A lysine set beside a second lysine and a pair of aspartates forms a charged patch in an otherwise largely hydrophobic site on deoxyribose-phosphate aldolase from an unclassified Aminobacterium. The target sequence, which may be one domain of the enzyme, is: MFFSAVVGFPLGYTSIAIKCYEIDMYKNLDNALSDLDVVININNVKSGNWNEVDQEMSELCKSAKGKILKLIIETPLLSYEEIEQVCRIALNHKGIHFIKTSTGFCGKDTTLQEVEVIAKTINGEKGIKVSGGVRNLAQIQAFIDVGATIFGSSSGISIIEEARKR

The starting design is a 69-residue minibinder: QDDPGISRSRIAYLKLKDGQLIRIRMYYLPEIGVTIFEFYPLDEEEAEGVEYDEDSIEELRKKVAELIN

Predicted structure:
Amino acid sequence: MFFSAVVGFPLGYTSIAIKCYEIDMYKNLDNALSDLDVVININNVKSGNWNEVDQEMSELCKSAKGKILKLIIETPLLSYEEIEQVCRIALNHKGIHFIKTSTGFCGKDTTLQEVEVIAKTINGEKGIKVSGGVRNLAQIQAFIDVGATIFGSSSGISIIEEARKR
Amino acid sequence: QDDPGISRSRIAYLKLKDGQLIRIRMYYLPEIGVTIFEFYPLDEEEAEGVEYDEDSIEELRKKVAELIN
Repeated sequence: MFFSAVVGFPLGYTSIAIKCYEIDMYKNLDNALSDLDVVININNVKSGNWNEVDQEMSELCKSAKGKILKLIIETPLLSYEEIEQVCRIALNHKGIHFIKTSTGFCGKDTTLQEVEVIAKTINGEKGIKVSGGVRNLAQIQAFIDVGATIFGSSSGISIIEEARKR
Repeated sequence: QDDPGISRSRIAYLKLKDGQLIRIRMYYLPEIGVTIFEFYPLDEEEAEGVEYDEDSIEELRKKVAELIN
């Protein structure tokens, strides 16, 4: 059985030290932990504090060593230029395995165009997990077509029902 | 369970008409009171040799209820 944990979720504004402590705590608590979905500090992205964004990614990768790290960037709150720059910085960090679009709790849905910007920037070097507004099979297929690799939804029963009837 | 951020999970599979196999991991986030379905479409290599039973909708609802307790 594989377990997942969220870190800094959903707001992302806790310090790097606190996020790393959370990661270390989860790793020590359960050997079956496989993946970590970590929210970055969105304020650093919005402020253009790129050195701080890079430093946070580096420290998160150190703490998450040996686990799959999915970095949540909250795309619905970012401009396309900010998405591109965050993803470009993430490419320097091999310990980040996925870019994850949204917590699902920022008040806006992830759009296809946001995923297209991620996919173009990372150019197949990382996975893409889409969350936030994924409600039906047609949306999942559309996201697949633009390069998404994993999907998170709270509407999963209805999506499965739909898929089985088609 | 008093561990915020760590969730028990359950696995289900969905096979689409075109043959695409999707692994679904279900987990509960008590902080916000929702169950998340993580859909992971498997590529051909990943899907090879996977043994699974498709759960009925009733069985899936039972699995979700077990996560919530």

Every structure and every effect on binding comes from computational prediction, and none is measured. The binder's first strand pairs with the target's N-terminal strand, and its third strand pairs with target F151 and S153. Its second helix lies against the target helix bearing I157, I160 and E161. Each variant is built on the running best and compared with it.

The first variant is K17M/R25H. Binder K17, in a loop, hydrogen-bonds to the backbone of target R166, while R25, on the second strand, hydrogen-bonds to target S4 and forms a salt bridge with D35. With both changes installed, the binder is predicted to be inferior. M17 merely rests against R166, and H25 against target F2. The lost polar bonds are a likely cause, though the pair cannot show which change matters.

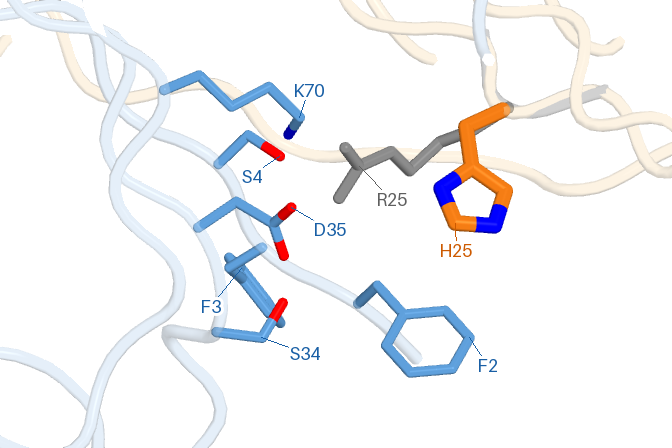
R25H near target F2, S4, D35 and K70, with the old side chain gray, the new one orange and target residues blue. Here and below, any dashes link polar atoms that lie close in one sampled model; the text counts only contacts that most of the models share.

E31L alters a binder loop residue that only grazes target V6. Modelling suggests that it helps binding, and it is carried forward. L31 itself makes just marginal contact with target F9, but binder L29 now meets target V6, I32 meets F9 and I6 meets A5. Removing a charge beside this hydrophobic patch may let the neighbouring residues settle against it.

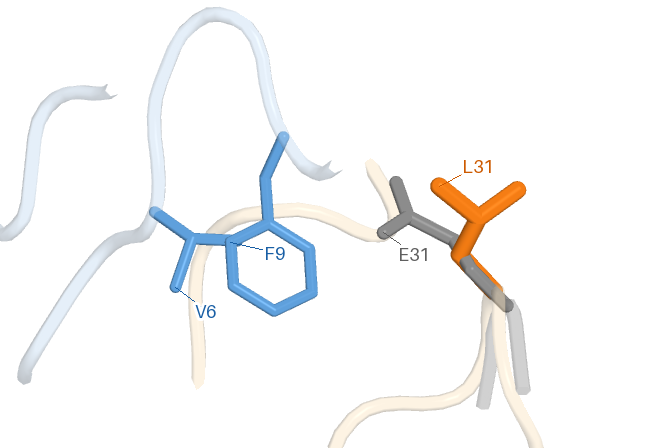
E31L with target V6 and F9.

A65D falls in the binder's second helix, where the alanine has no stable contact with the target. When it is applied, predicted binding persists about unchanged, and the running best stands. The aspartate also stays clear of the target, which probably explains the indifference.

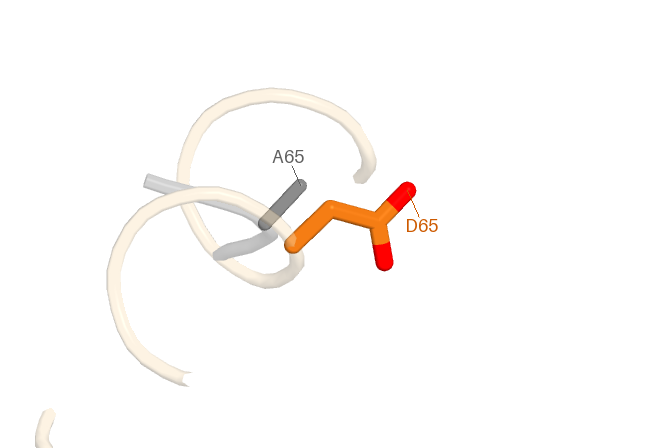
A65D, with no target residue close enough to draw.

E38Q neutralizes a third-strand glutamate that forms salt bridges with target K70 and K129, lies against I150 and sits near the like-charged D35. The variant shows poorer predicted binding. Q38 hydrogen-bonds to K129 and still meets I150, but the salt bridges are gone. Attraction to the lysines appears to outweigh any repulsion from nearby acid groups.

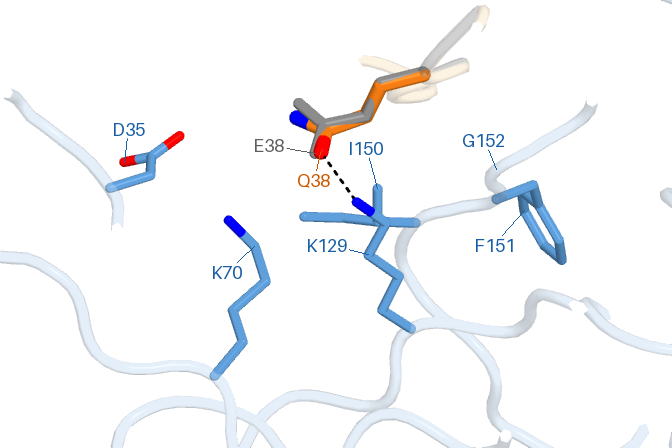
E38Q with target D35, K70, K129 and I150.

R25S shortens the binder arginine that bonds to target S4 and D35. The computed result is a loss. Serine makes no lasting target contact, which suggests that the position needs the reach and positive charge of arginine. Histidine in the earlier paired variant also failed to bridge to D35.

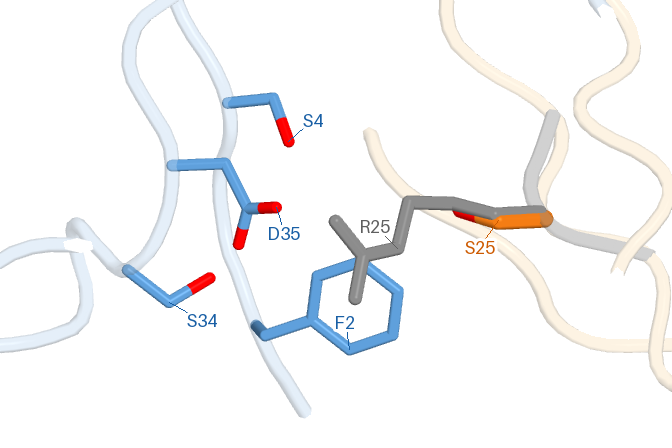
R25S with target F2, S4, S34 and D35.

L60F enlarges a leucine of the binder's second helix that nestles against target I157 and I160. Predicted affinity goes down sharply. F60 keeps I160 but loses I157, and the surroundings shift: binder I57 moves from target E161 to I160, and D55 loses its backbone hydrogen bond to target R164. The ring is probably too bulky for the close fit between the helices.

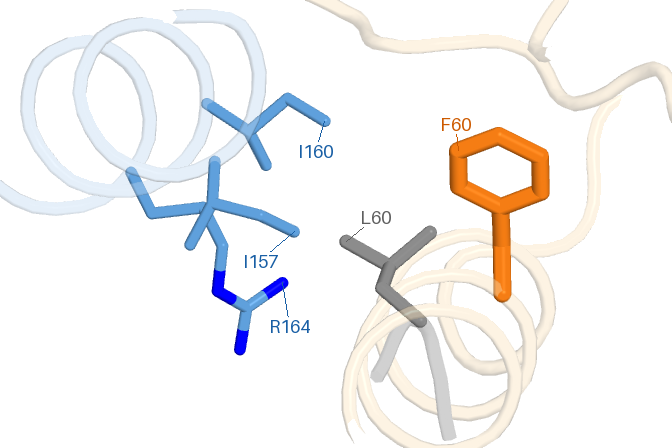
L60F with target I157, I160 and R164.

R61M replaces the next helix residue, an arginine that forms a salt bridge with target E161. With methionine installed, the binder is expected to be far inferior. M61 lies against target I157 and I160, while binder D55 and I57 lose the same contacts as in L60F. The new hydrophobic contact does not compensate, perhaps because the salt bridge helps hold the helix in register.

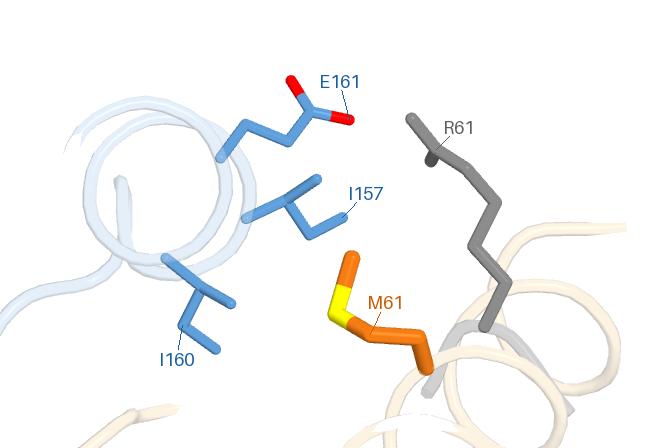
R61M with target I157, I160 and E161.

F37Y/Y40R changes two residues of the binder's third strand. F37 pairs through its backbone with target S153 and lies against G156 and I157, while Y40 rests on I150. In the model the pair helps binding, and both changes join E31L in the running best. Y37 keeps the earlier contacts and adds target S154, a plausible neighbour for a hydroxyl group, and R40 still meets I150. The added contact may contribute, but neither change can be credited alone.

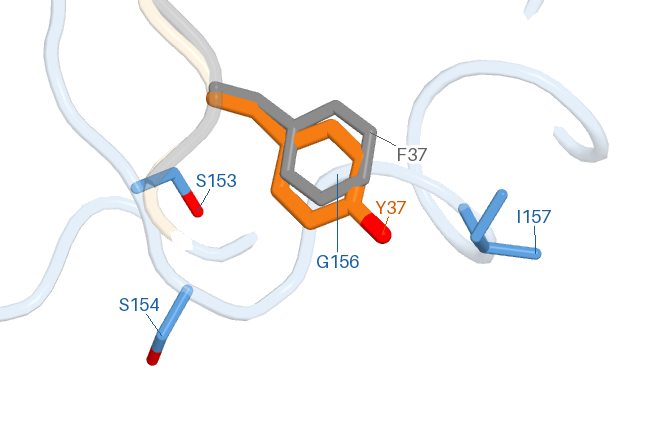
F37Y with target S153, S154, G156 and I157.

I32L swaps isomers in a binder loop, at a residue touching target F9 and F105. Under this change the modelled binding holds about level, so isoleucine stays. Leucine reaches both rings as well, suggesting that hydrophobic bulk matters more here than the branching pattern.

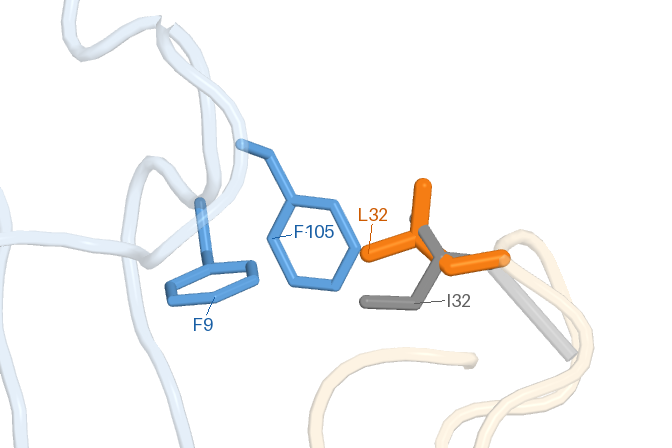
I32L with target F9 and F105.

L16R puts a charge on the binder's first strand, where leucine only brushes target A163. The variant shows weaker predicted binding, even though R16 gains a hydrogen bond to target Q141. The contacts do not explain the loss.

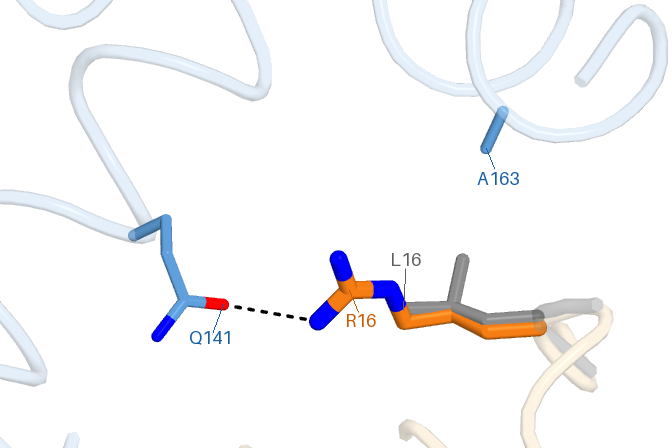
L16R with target Q141 and A163.

I24V trims a second-strand residue of the binder that lies against target I160. The computed effect is neutral, and the change is not kept. Valine only just reaches I160, but binder L14 and L60 also cover that residue and may make the missing methyl group dispensable.

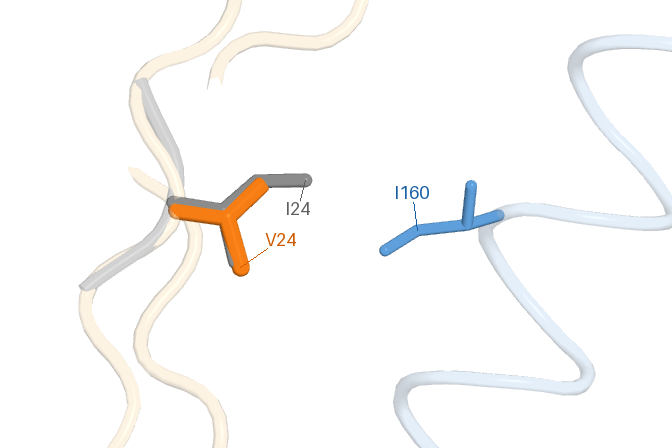
I24V with target I160.

L29Q places an amide at the binder's second-strand leucine, which contacts target V6 and F9. Predicted affinity falls. Q29 loses F9 and scarcely reaches V6, and nearby contacts between binder G5 and target Y26, and between binder Y27 and target S4, disappear. A polar side chain seems poorly suited to this hydrophobic patch.

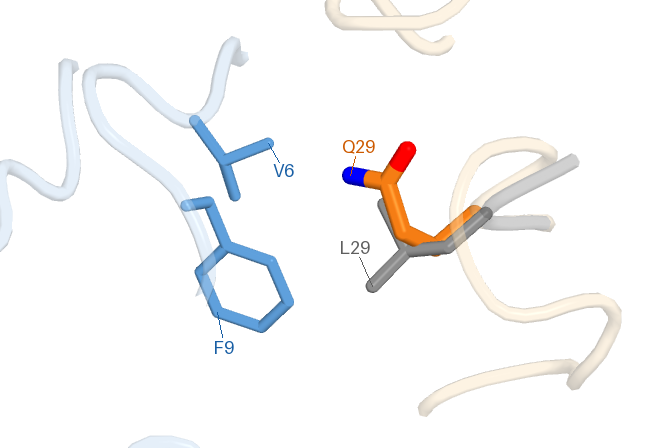
L29Q with target V6 and F9.

I57R changes a residue of the binder's second helix that rests against target E161. With arginine in place, the prediction is an inferior binder. R57 forms a salt bridge with E161, so the contacts alone do not account for the result. One possibility is that an exposed, flexible ion pair is worth less than the isoleucine's packing.

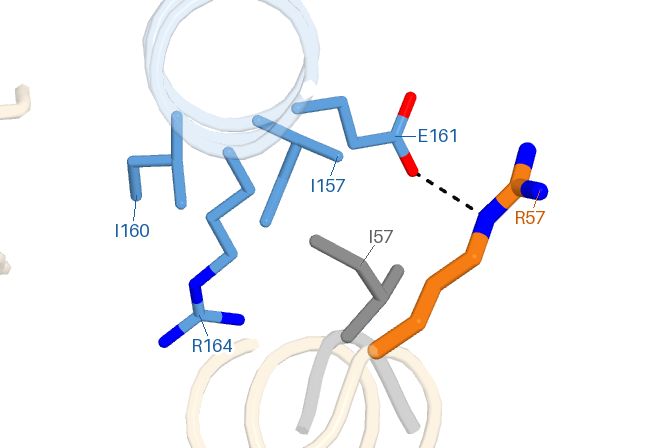
I57R with target I157, I160, E161 and R164.

Y37F/E54Y combines a reversion on the binder's third strand with a loop change. Y37 contacts target S153, S154, G156 and I157, and E54 forms a salt bridge with target R164. The pair appears to hurt modelled binding severely. F37 gives up S154 and picks up I160, while Y54 holds R164 only through a backbone hydrogen bond. Loss of the salt bridge, the S154 contact or both may be responsible.

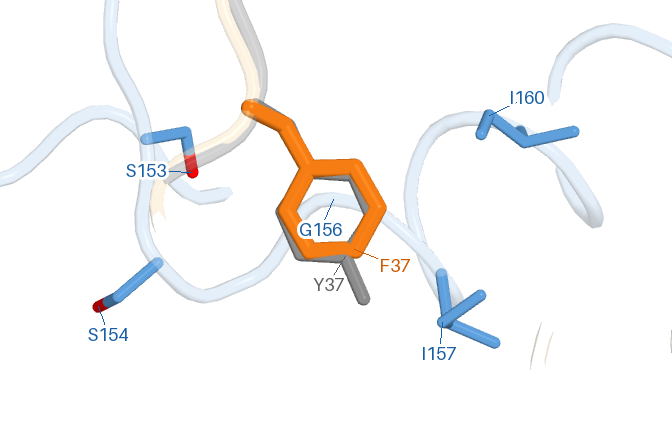
Y37F with target S153, S154, G156, I157 and I160.

A65D is tested again on the current running best, where the binder alanine still has no stable target contact. Binding is expected to remain much as it was, and the change is set aside. D65 again finds no partner, consistent with a position outside the interface.

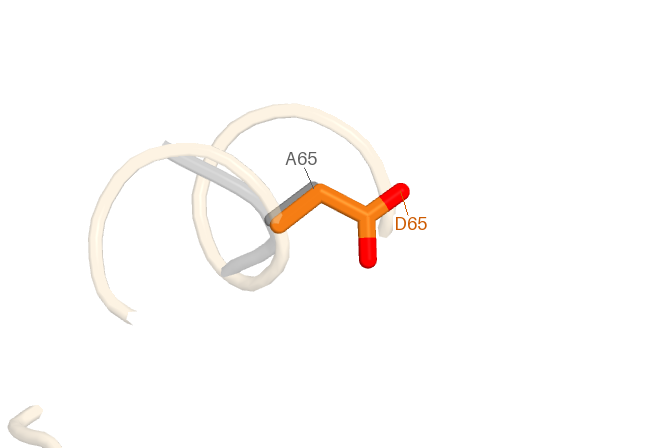
A65D in the newer background, with no target residue near enough to show.

L14E/E38D alters the binder's first and third strands. L14 lies against target I160 and A163, and E38 bridges to K70 and K129. This variant shows much poorer predicted binding. E14 trades its hydrophobic contacts for a salt bridge with target R164, and the shorter D38 keeps K129 but no longer reaches K70. Either change could be costly, although E38Q also lost both K70 and predicted affinity.

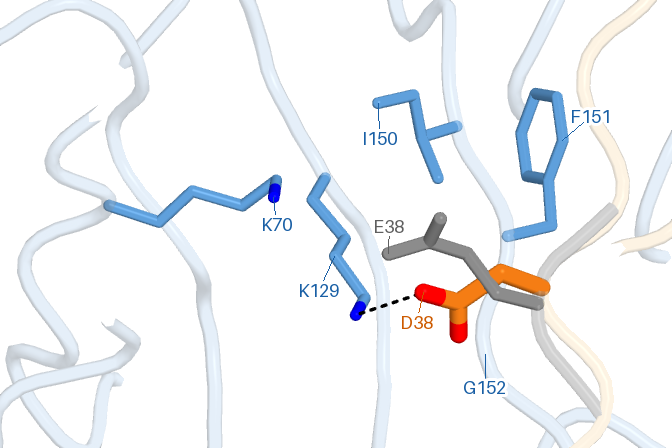
E38D with target K70, K129 and I150.

K17A truncates the binder loop lysine, which in the running best simply leans on target R166. The computed outcome is neutral, and lysine is retained. Alanine hardly reaches R166, so this contact seems to contribute little. Together with R25S, the result points to R25H as the likelier cause of the loss in K17M/R25H.

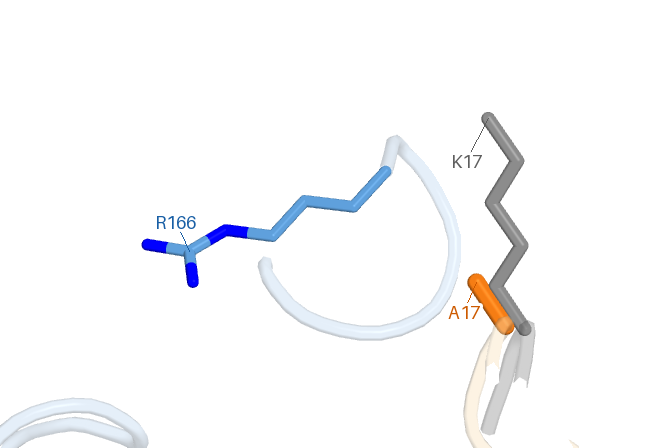
K17A with target R166.

L29Q/V34K pairs an earlier change with one on the binder's third strand. Binder L29 contacts target V6 and F9, while V34 only skims F105. Predicted affinity goes down. Q29 again withdraws from the hydrophobic patch, and K34 lies against target S154. L29Q alone gives a similar loss, so the lysine provides no evident rescue.

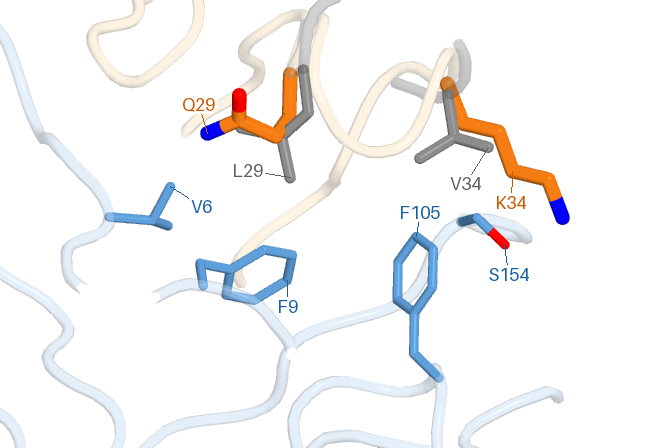
L29Q and V34K with target V6, F9, F105 and S154.

G5I adds a side chain to a binder loop glycine whose backbone hydrogen-bonds to target V6 and Y26. With isoleucine installed, the binder is predicted to be weaker. I5 contacts target F3 and L29, but the glycine's hydrogen bonds vanish, as does the backbone pairing of binder S7 with target S4. A β-branched residue probably cannot adopt the conformation that starts this strand pairing.

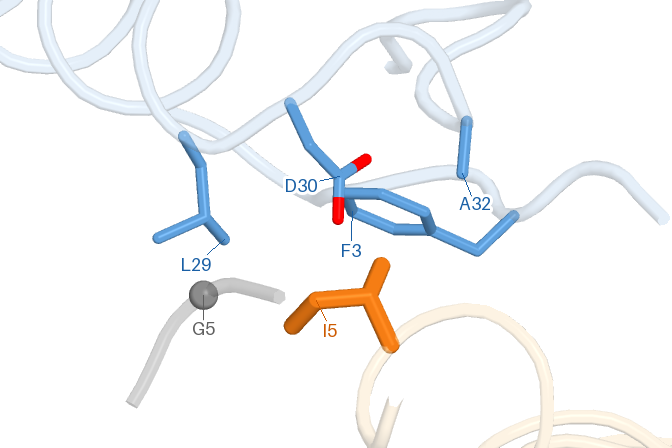
G5I with target F3, L29, D30 and A32, the old binder overlaid on the new pose.

The best design overall is E31L/F37Y/Y40R, which is predicted to bind far better than the starting design and has a confidently modelled interface. Its sequence is: QDDPGISRSRIAYLKLKDGQLIRIRMYYLPLIGVTIYEFRPLDEEEAEGVEYDEDSIEELRKKVAELIN

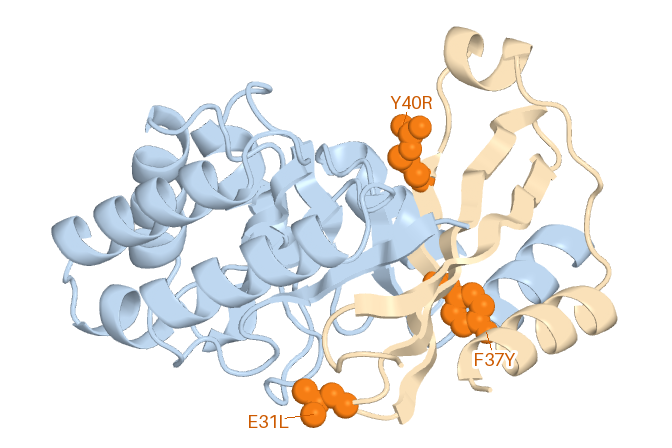
The final complex, with the target pale blue, the binder pale orange and side chains that differ from the start as orange spheres.

For this target, the predictions favor a binder that pairs with both exposed strands. Binder G5, S7 and S9 supply backbone hydrogen bonds to target V6, S4 and F2, with glycine preferred to isoleucine at position 5. Binder Y37 and F39 pair with target S153 and F151. Tyrosine at 37 is favored together with R40, although its separate contribution is unresolved.

Around target V6, F9 and F105, the predictions favor hydrophobic side chains: leucine at binder positions 29 and 31, and isoleucine or leucine at 32. Along the target's C-terminal helix they favor aliphatic residues at binder 57 and 60 and, less certainly, at 14 and 16. Long charged side chains suit the charged sites, with binder R25 facing target D35, E38 facing K70 and K129, and R61 near E161. Binder E54 against target R164 probably belongs in this group. Binder positions 17, 24 and 65 tolerate alanine, valine and aspartate, respectively.

The changes to avoid are those that shorten or neutralize the charged anchors, place a polar group on the hydrophobic patch, crowd an aromatic ring into binder position 60 or disturb the backbone pairing. A new hydrogen bond or salt bridge at the expense of an aliphatic residue is not predicted to pay off in any variant tested.